# Reading the interface between a minibinder and a GIY-YIG nuclease family protein

The target was a GIY-YIG nuclease family protein from Oscillospiraceae.

Target sequence: MDVKTRKKEILKEYKERAITGGAYVITNKVTGKMLLMCETDLKGSQNRFNFMSMTGSCFNSKLQKDWNEFGARSFTFTILEELEMKETQNIVEFKEDLKILEELWREKLGEDKLY

Starting binder sequence: GLSSAPRKAIRAAAAIIRLAGQGKPGSDEFRLEVRRLDIYIRQIRIENADYRAAGDYETLRRSEALLAILVEILETAQRLLQ

The predicted pose of the binder on its target:
């Protein structure tokens, strides 16, 4: 494998680590309540949840009471929709798009079912 | 209750048409409305899958007719930006 081919592979791997945002929920399986979040980096969101699940520590104040009562194993992480930042967008515009996405998902899921 | 996504999509589509008629369709406002329309269309597609699963074919038929119009507007607007 020549140097140019290896360089292209490295650049591709870097781009594949590019931030994909979107909407997700952390669901309390016991009660059916959901925490809706829309964030710029779903991989980061998943990693934070995995850390909370593995350690049993909750870093989200809205979940803290139920997390303590029902335990970490009562909660699951589910991606609802992915949104890629376009090459023509800056981060401010992308956050505006995520806010639009959040409003639509909040309406669809129903306020009474959300933390 | 009825989702607001179709109503919002119609408003975004109308804004796209108005802005194109008022000037260069490369403005920040035009670009924003195109992004909005795209997001609302995605939500309508999700809702249509739900209508189909529930057997609500009357609502589905009306929603698909609207979606076809919105998609044509979106595709035209995207070509104007290229």
């Amino acid at each position: 494998m020549d140097v140019k081919t290896r360089k292209k592979e490295i650049l591709k791997e870097y781009k594949e680590r590019a931030i994909t945002g979107g909407a997700y929920v952390i669901t309390n399986k016991v009660t059916g309540k959901m925490l809706l979040m829309c964030e710029t980096d779903l991989k980061g969101s998943q990693n934070r949840f995995n850390f909370m699940s593995m350690t049993g520590s909750c870093f989200n104040s809205k979940l803290q009471k139920d997390w303590n009562e029902f335990g970490a194993r009562s909660f699951t992480f589910t991606i609802l929709e992915e949104l890629e930042m376009k090459e023509t967008q800056n981060i401010v515009e992308f956050k505006e798009d995520l806010k639009i996405l959040e409003e639509l998902w909040r309406e669809k899921l129903g306020e009474d079912k959300l933390y | 209750g009825l989702s607001s996504a179709p109503r919002k999509a119609i408003r975004a589509a109308a804004a796209i048409i108005r802005l194109a008629g008022q000037g260069k369709p490369g403005s920040d406002e035009f670009r924003l409305e195109v992004r909005r329309l795209d997001i609302y269309i995605r939500q309508i597609r999700i809702e249509n899958a739900d209508y189909r699963a529930a057997g609500d074919y009357e609502t589905l038929r009306r929603s698909e007719a609207l979606l076809a119009i919105l998609v044509e507007i979106l595709e035209t607007a995207q070509r104007l930006l290229q």

Every structure and outcome described here was predicted by computation, and none was measured.

## The second helix and its neighbour

The first step made the binder change Arg42Asn, in the second helix, where the arginine had rested against target Leu83. The change was predicted to reduce affinity, so the starting sequence remained the working design. The variant could not be placed reliably on the target. Asparagine may have been too short to replace the contact made by arginine's long side chain, at least in this background.

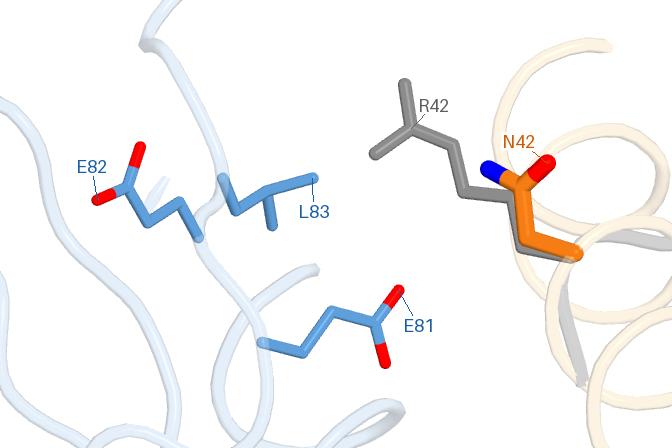
Arg42Asn is overlaid on the earlier pose, with the old side chain in gray, the new one in orange, and target Glu81, Glu82 and Leu83 in blue. Throughout, dashed lines are the polar contacts of just the one model drawn; only those that persist from model to model count as bonds in the text.

Ala5Asp, in the binder's first helix, replaced an alanine that grazed target Leu104. It impaired predicted binding and was set aside. No dependable complex emerged, but a carboxylate would plausibly be unwelcome between the target's nonpolar Leu104 and acidic Glu107.

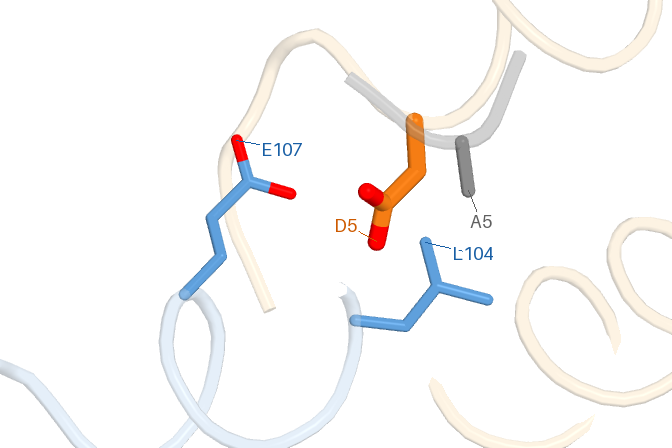
Ala5Asp is overlaid on the earlier pose beside target Leu104 and Glu107.

Back on the second helix, Arg36Ala shortened a side chain that lightly touched target Ile100. With this change applied, predicted binding went down. The binder's position became uncertain, suggesting that the arginine's length or charge mattered despite its slight contact.

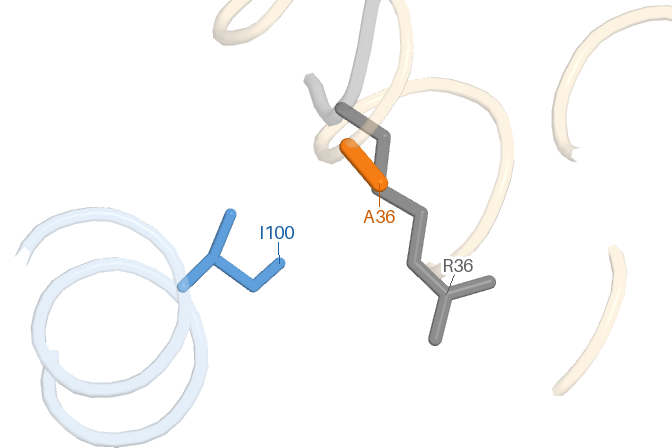
Arg36Ala is shown with target Ile100.

Arg35Tyr removed an arginine that lay against target Gln89, Glu93 and Asp97 and formed salt bridges with Glu96 and Asp97. Modelled binding suffered, and no trustworthy arrangement was found. Tyrosine offers bulk but no positive charge, which this acidic patch probably called for.

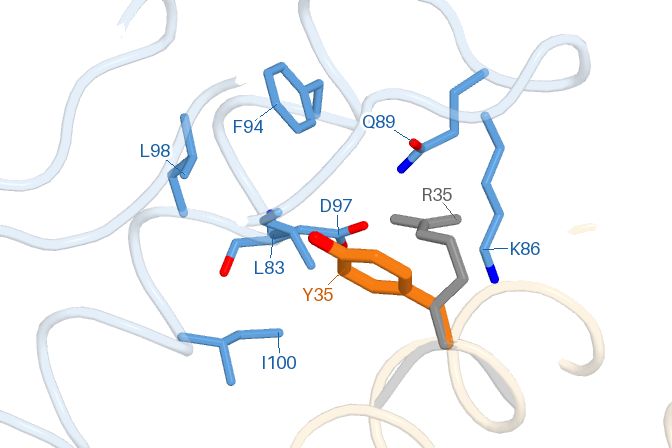
Arg35Tyr is overlaid on the earlier pose among target Leu83, Lys86, Gln89, Phe94, Asp97, Leu98 and Ile100.

The next step combined Leu32Ile, Arg42Met and Asp50Ile along the second helix. Leu32 had no lasting partner, Arg42 met target Leu83, and Asp50 formed a salt bridge with target Lys108. Predicted binding trailed that of the working design, with no reliable placement. Losing the salt bridge was one possible cause, though the three effects could not be separated.

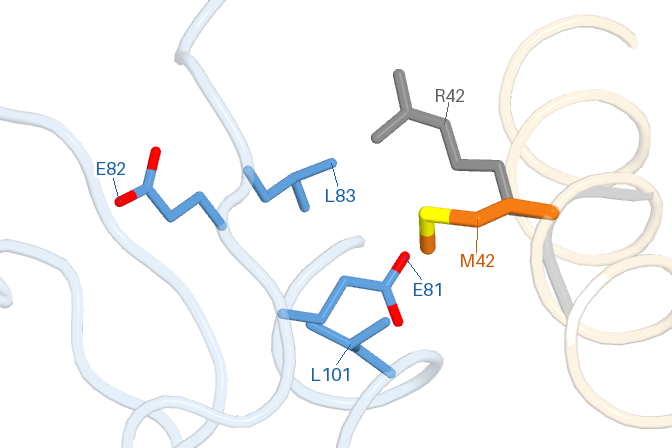
Arg42Met is overlaid on the earlier pose near target Glu81, Glu82, Leu83 and Leu101.

Arg35Gly, Ile46Met and Asp50Glu came together. Arg35 had engaged the target's acidic patch, Ile46 its Glu81 and Trp105, and Asp50 its Lys108. The combination was computed to reduce affinity and gave no settled complex. Glycine both removes the charge and tends to loosen a helix, making it a reasonable but unproven suspect.

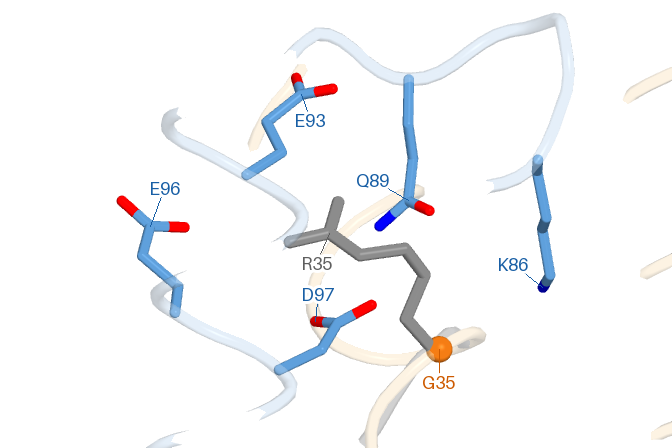
Arg35Gly is overlaid on the earlier pose near target Lys86, Gln89, Glu93, Glu96 and Asp97.

## Along the target helix from Ile100 to Lys108

Arg36Lys revisited the binder arginine that brushed target Ile100. It improved predicted binding and entered the working design. The lysine settled more fully against Ile100. Taken with the alanine result, this suggested that a long, positive side chain suited the site, and that lysine's slimmer end fitted more easily than arginine's.

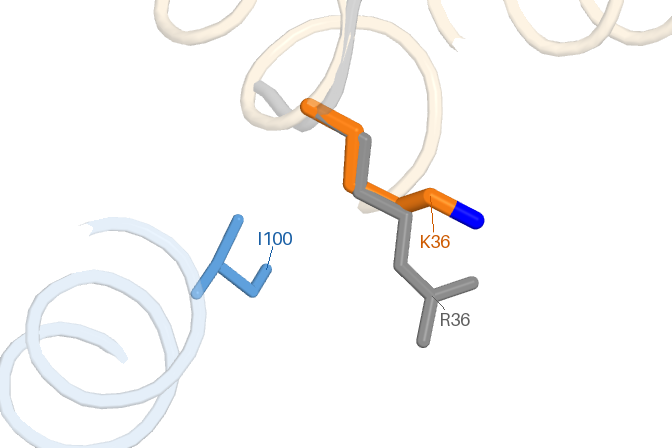
Arg36Lys is shown with target Ile100.

Asp50Tyr replaced the binder's salt-bridge partner for target Lys108. Predicted binding went down sharply, and the aspartate was kept. The variant had no dependable placement. A bulky ring may have been hard to accommodate there, in addition to the loss of the charge pair.

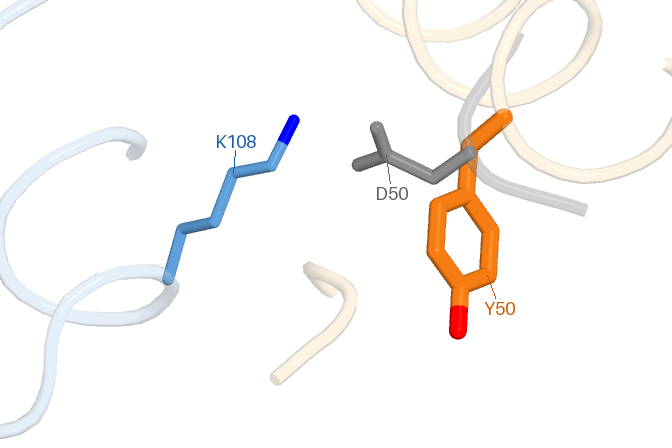
Asp50Tyr is shown with target Lys108.

The following step joined Ser4Pro, Arg42Asn and Gln43Phe. Ser4, in the first helix, had hydrogen-bonded to target Glu107, partly through backbone. Arg42 lay against target Leu83, close to the like charge of target Lys86, and Gln43 rested on target Leu104. Predicted binding improved greatly, and all three changes were carried forward.

Phe43 now spanned target Leu104, Trp105 and Lys108. Pro4 leaned on target Glu107, Asn42 just reached target Glu81, and binder Lys8 gained a salt bridge to Glu107. An aromatic ring covering that largely nonpolar surface was an attractive explanation, and relief of charge repulsion may have helped, but no change was isolated. Arg42Asn had been unfavorable alone, so its cost was either outweighed or dependent on its surroundings.

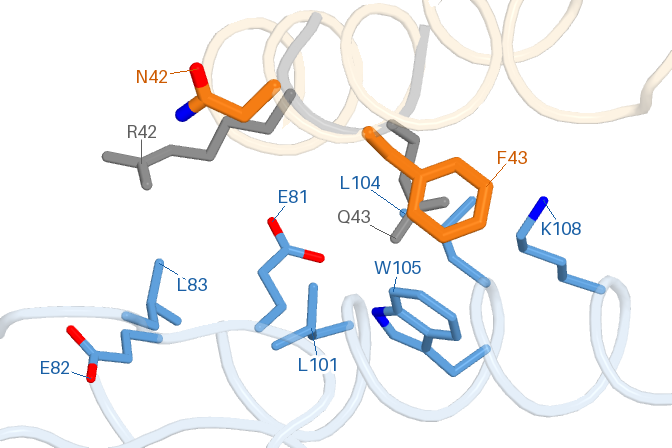
Gln43Phe and Arg42Asn are shown with target Glu81, Glu82, Leu83, Leu101, Leu104, Trp105 and Lys108.

## The two ends of the contact face

Leu32Arg altered a binder position with no steady contact. Predicted binding resembled that of the working design, which kept its leucine. The arginine only skimmed target Glu96, and the bridge from binder Lys8 to target Glu107 disappeared. Merely bringing opposite charges near each other seemed to offer little net benefit.

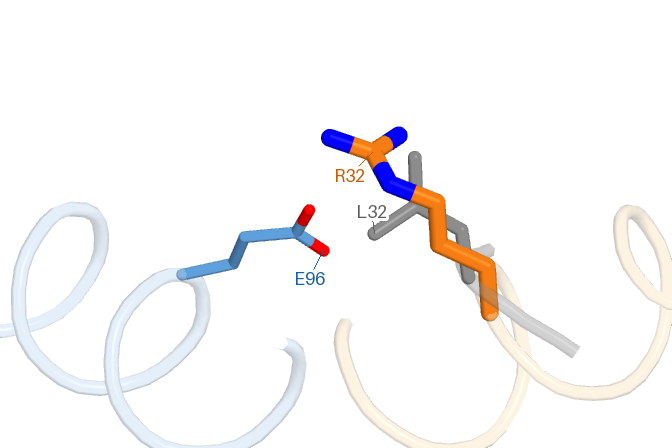
Leu32Arg is shown with target Glu96.

Ile46Gln replaced the side chain lying against target Glu81, on a strand, and Trp105, on a helix. It was predicted to be an affinity-neutral change and was not adopted. Glutamine kept contact with Glu81 and hydrogen-bonded to it, but left Trp105. Binder Pro4 gained contact with target Leu104 and Lys108, and binder Arg7 paired with target Glu107, while binder Asp50 lost its bridge to Lys108. These gains and losses may have cancelled.

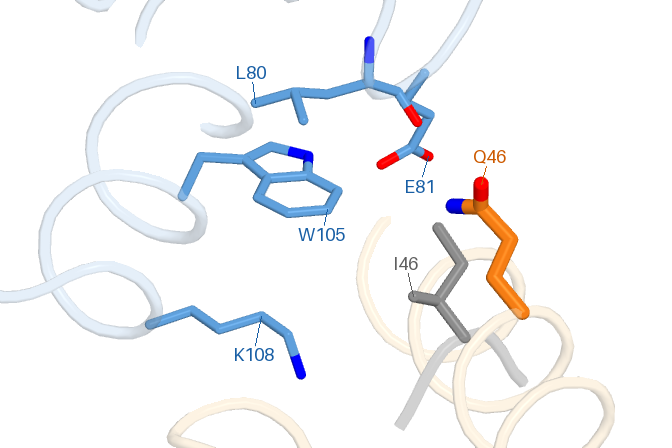
Ile46Gln is shown with target Leu80, Glu81, Trp105 and Lys108.

Gly21Ala and Glu47Leu were tried together. Gly21, in the first helix, had no regular target contact, while Glu47, in the second, only grazed target Lys108. The pair improved predicted binding and joined the working design. Leu47 nestled against Lys108, Ala21 still had no partner, and binder Lys8 lost its bridge to target Glu107. Leucine may have suited the hydrocarbon stem of the target lysine, and alanine may have steadied its own helix, but their shares were unknown.

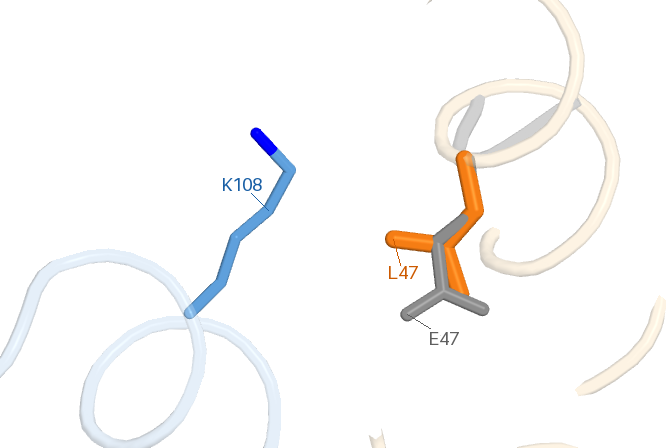
Glu47Leu is shown with target Lys108.

Ile46Met, now alone, again changed the residue touching target Glu81 and Trp105. With methionine in place, predicted binding went down, so isoleucine stayed. Both contacts persisted, binder Lys8 regained its bridge to target Glu107, and binder Arg35 reached target Gln89. The contacts did not explain the decline.

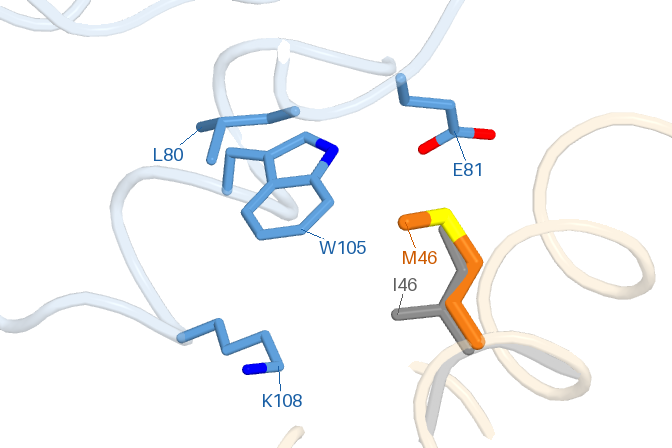
Ile46Met is shown with target Leu80, Glu81, Trp105 and Lys108.

## The nonpolar centre and the acidic patch

Tyr40Phe, Phe43Gln and Leu60Arg made up the next step. Tyr40 had covered target Ile100 and Leu104, and Phe43 target Leu104, Trp105 and Lys108. Leu60, in the binder's third helix, had no stable target contact. Modelled binding suffered badly, and the complex could not be defined with confidence. Losing the ring at position 43 was a likely contributor, although the missing tyrosine hydroxyl or a disturbed binder fold could also have mattered.

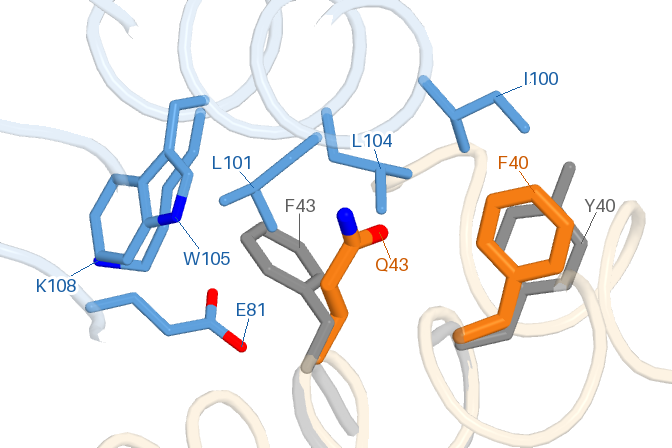
Phe43Gln and Tyr40Phe are overlaid on the earlier pose with target Glu81, Ile100, Leu101, Leu104, Trp105 and Lys108.

Phe43Lys and Asp50Arg changed two binder residues that met target Lys108, one through its ring and the other through a salt bridge. Predicted binding fell far behind that of the working design, with no reliable placement. Two new positive charges near the target lysine may have replaced attraction with repulsion.

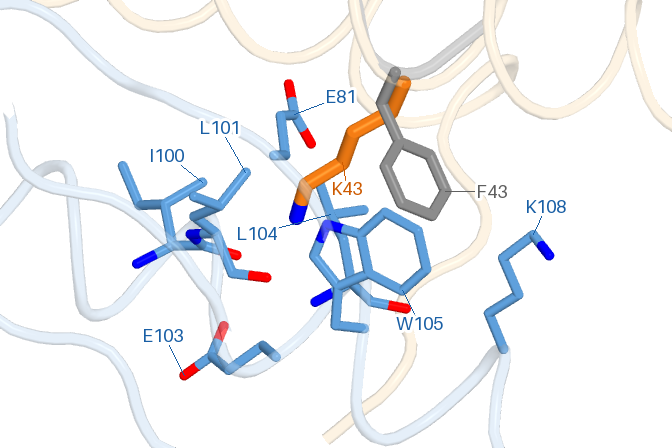
Phe43Lys is overlaid on the earlier pose with target Glu81, Ile100, Leu101, Glu103, Leu104, Trp105 and Lys108.

Ile39Leu, Ile46Leu and Asp50Gly followed. Ile39 had sat against target Asp97 and Ile100, Ile46 against target Glu81 and Trp105, and Asp50 had paired with target Lys108. The set was predicted to reduce affinity and was dropped. Leu39 kept its partners and added target Leu83, and binder Lys8 bridged to target Glu107. However, Leu46 lost Trp105 and Gly50 made no lasting contact, losses that perhaps outweighed the gains.

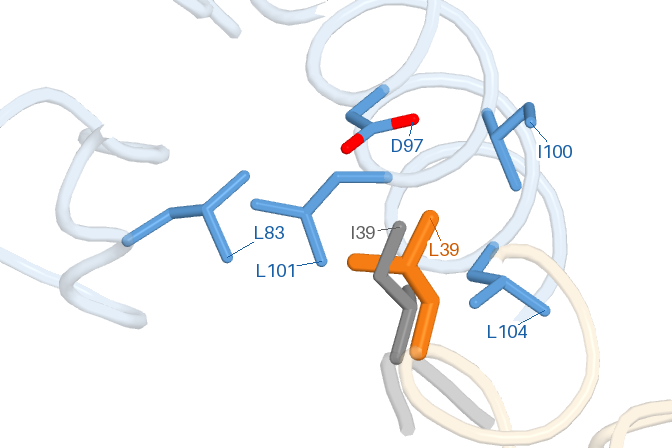
Ile39Leu is shown with target Leu83, Asp97, Ile100, Leu101 and Leu104.

Ile39Thr changed only the isoleucine beside target Asp97 and Ile100. It impaired predicted binding. Threonine made only glancing contact with target Asp97, Ile100 and Leu101. Although branched like isoleucine, it is smaller and more polar, and probably filled the space less well.

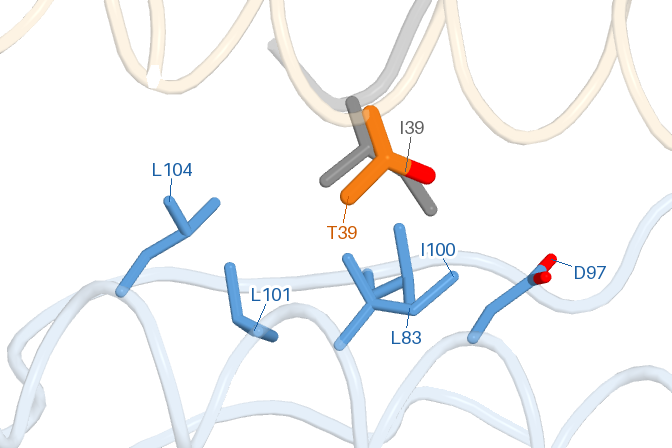
Ile39Thr is shown with target Leu83, Asp97, Ile100, Leu101 and Leu104.

Lys8Glu, Lys36Asn and Phe43Asp were combined. Lys8 had brushed target Glu103, Lys36 lay on target Ile100, and Phe43 covered the patch around target Trp105. Computed binding dropped steeply, leaving no credible arrangement to inspect. Together the changes removed nonpolar surface and made the binder more negative opposite an acid-rich helix, either of which could have hurt.

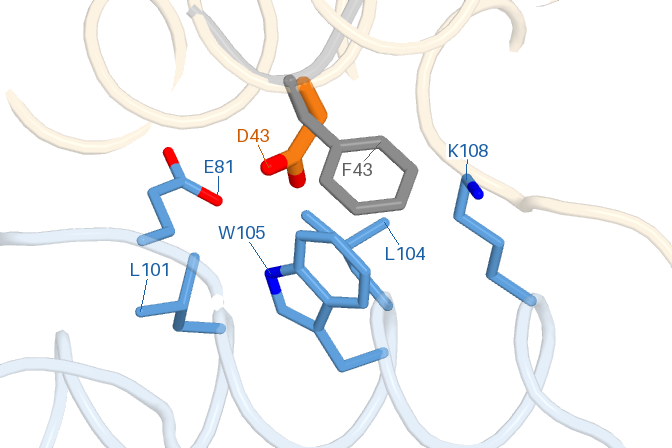
Phe43Asp is overlaid on the earlier pose with target Glu81, Leu101, Leu104, Trp105 and Lys108.

Arg35His replaced the arginine that contacted target Glu93 and formed salt bridges with target Glu96 and Asp97. Predicted binding suffered, and arginine was retained. Histidine instead met the target loop residues Lys86 and Gln89, hydrogen-bonding to the latter. Binder Lys8 and Arg31 gained bridges to target Glu103 and Glu93, respectively. These apparently could not make up for a shorter, mostly uncharged side chain at position 35.

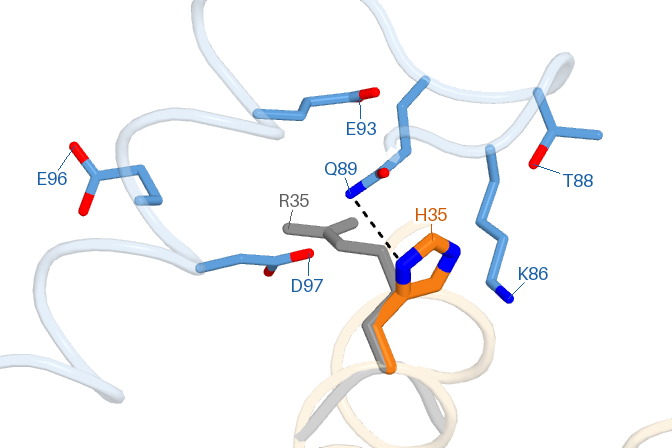
Arg35His is shown with target Lys86, Thr88, Gln89, Glu93, Glu96 and Asp97.

## The whole interface

The best design in the series carried Ser4Pro, Gly21Ala, Arg36Lys, Arg42Asn, Gln43Phe and Glu47Leu. It was predicted to bind far better than the start, and its interface was modelled with confidence.

Final binder sequence: GLSPAPRKAIRAAAAIIRLAAQGKPGSDEFRLEVRKLDIYINFIRILNADYRAAGDYETLRRSEALLAILVEILETAQRLLQ

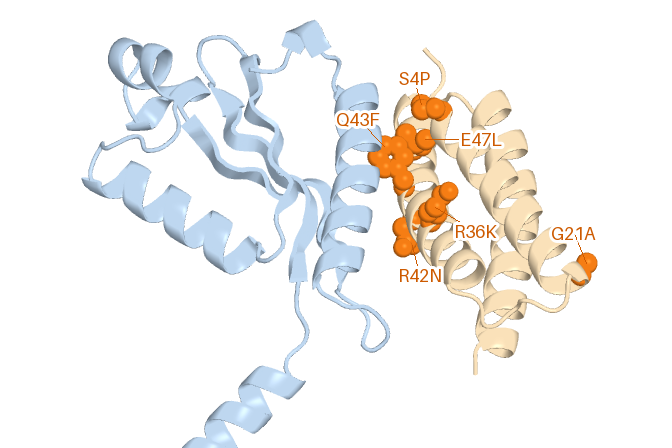
The final complex is shown with the target in pale blue, the binder in pale orange, and side chains that differ from the start as orange spheres.

The predictions favored a binder whose second helix presented a nonpolar centre flanked by complementary charges. At one end, binder Arg35 paired with target Glu96 and Asp97, and binder Asp38, which was never varied, paired with target Lys86. At the other, binder Asp50 met target Lys108. Every variant replacing Arg35 or Asp50 fared worse, although Asp50 was changed alone only once and one neutral variant did without its bridge.

In the centre, the favored binder residues were lysine at 36 and a full-sized nonpolar side chain such as isoleucine at 39, both against target Ile100, with Tyr40 reaching across to target Leu104. Binder Phe43 covered target Leu104, Trp105 and Lys108, while Leu47 added contact with Lys108 and Pro4 with target Glu107, though the support for these three came from combined changes. At binder position 46, isoleucine and glutamine did about equally well, and methionine did less well.

The predictions argued against small replacements at binder positions 36 and 39, aspartate at 5, tyrosine at 50, and any loss of the arginine at 35. Every combination that exchanged Phe43 for a polar or charged residue did far worse. Extra salt bridges from the first helix appeared in better and worse variants alike, so they were a poor guide to predicted binding.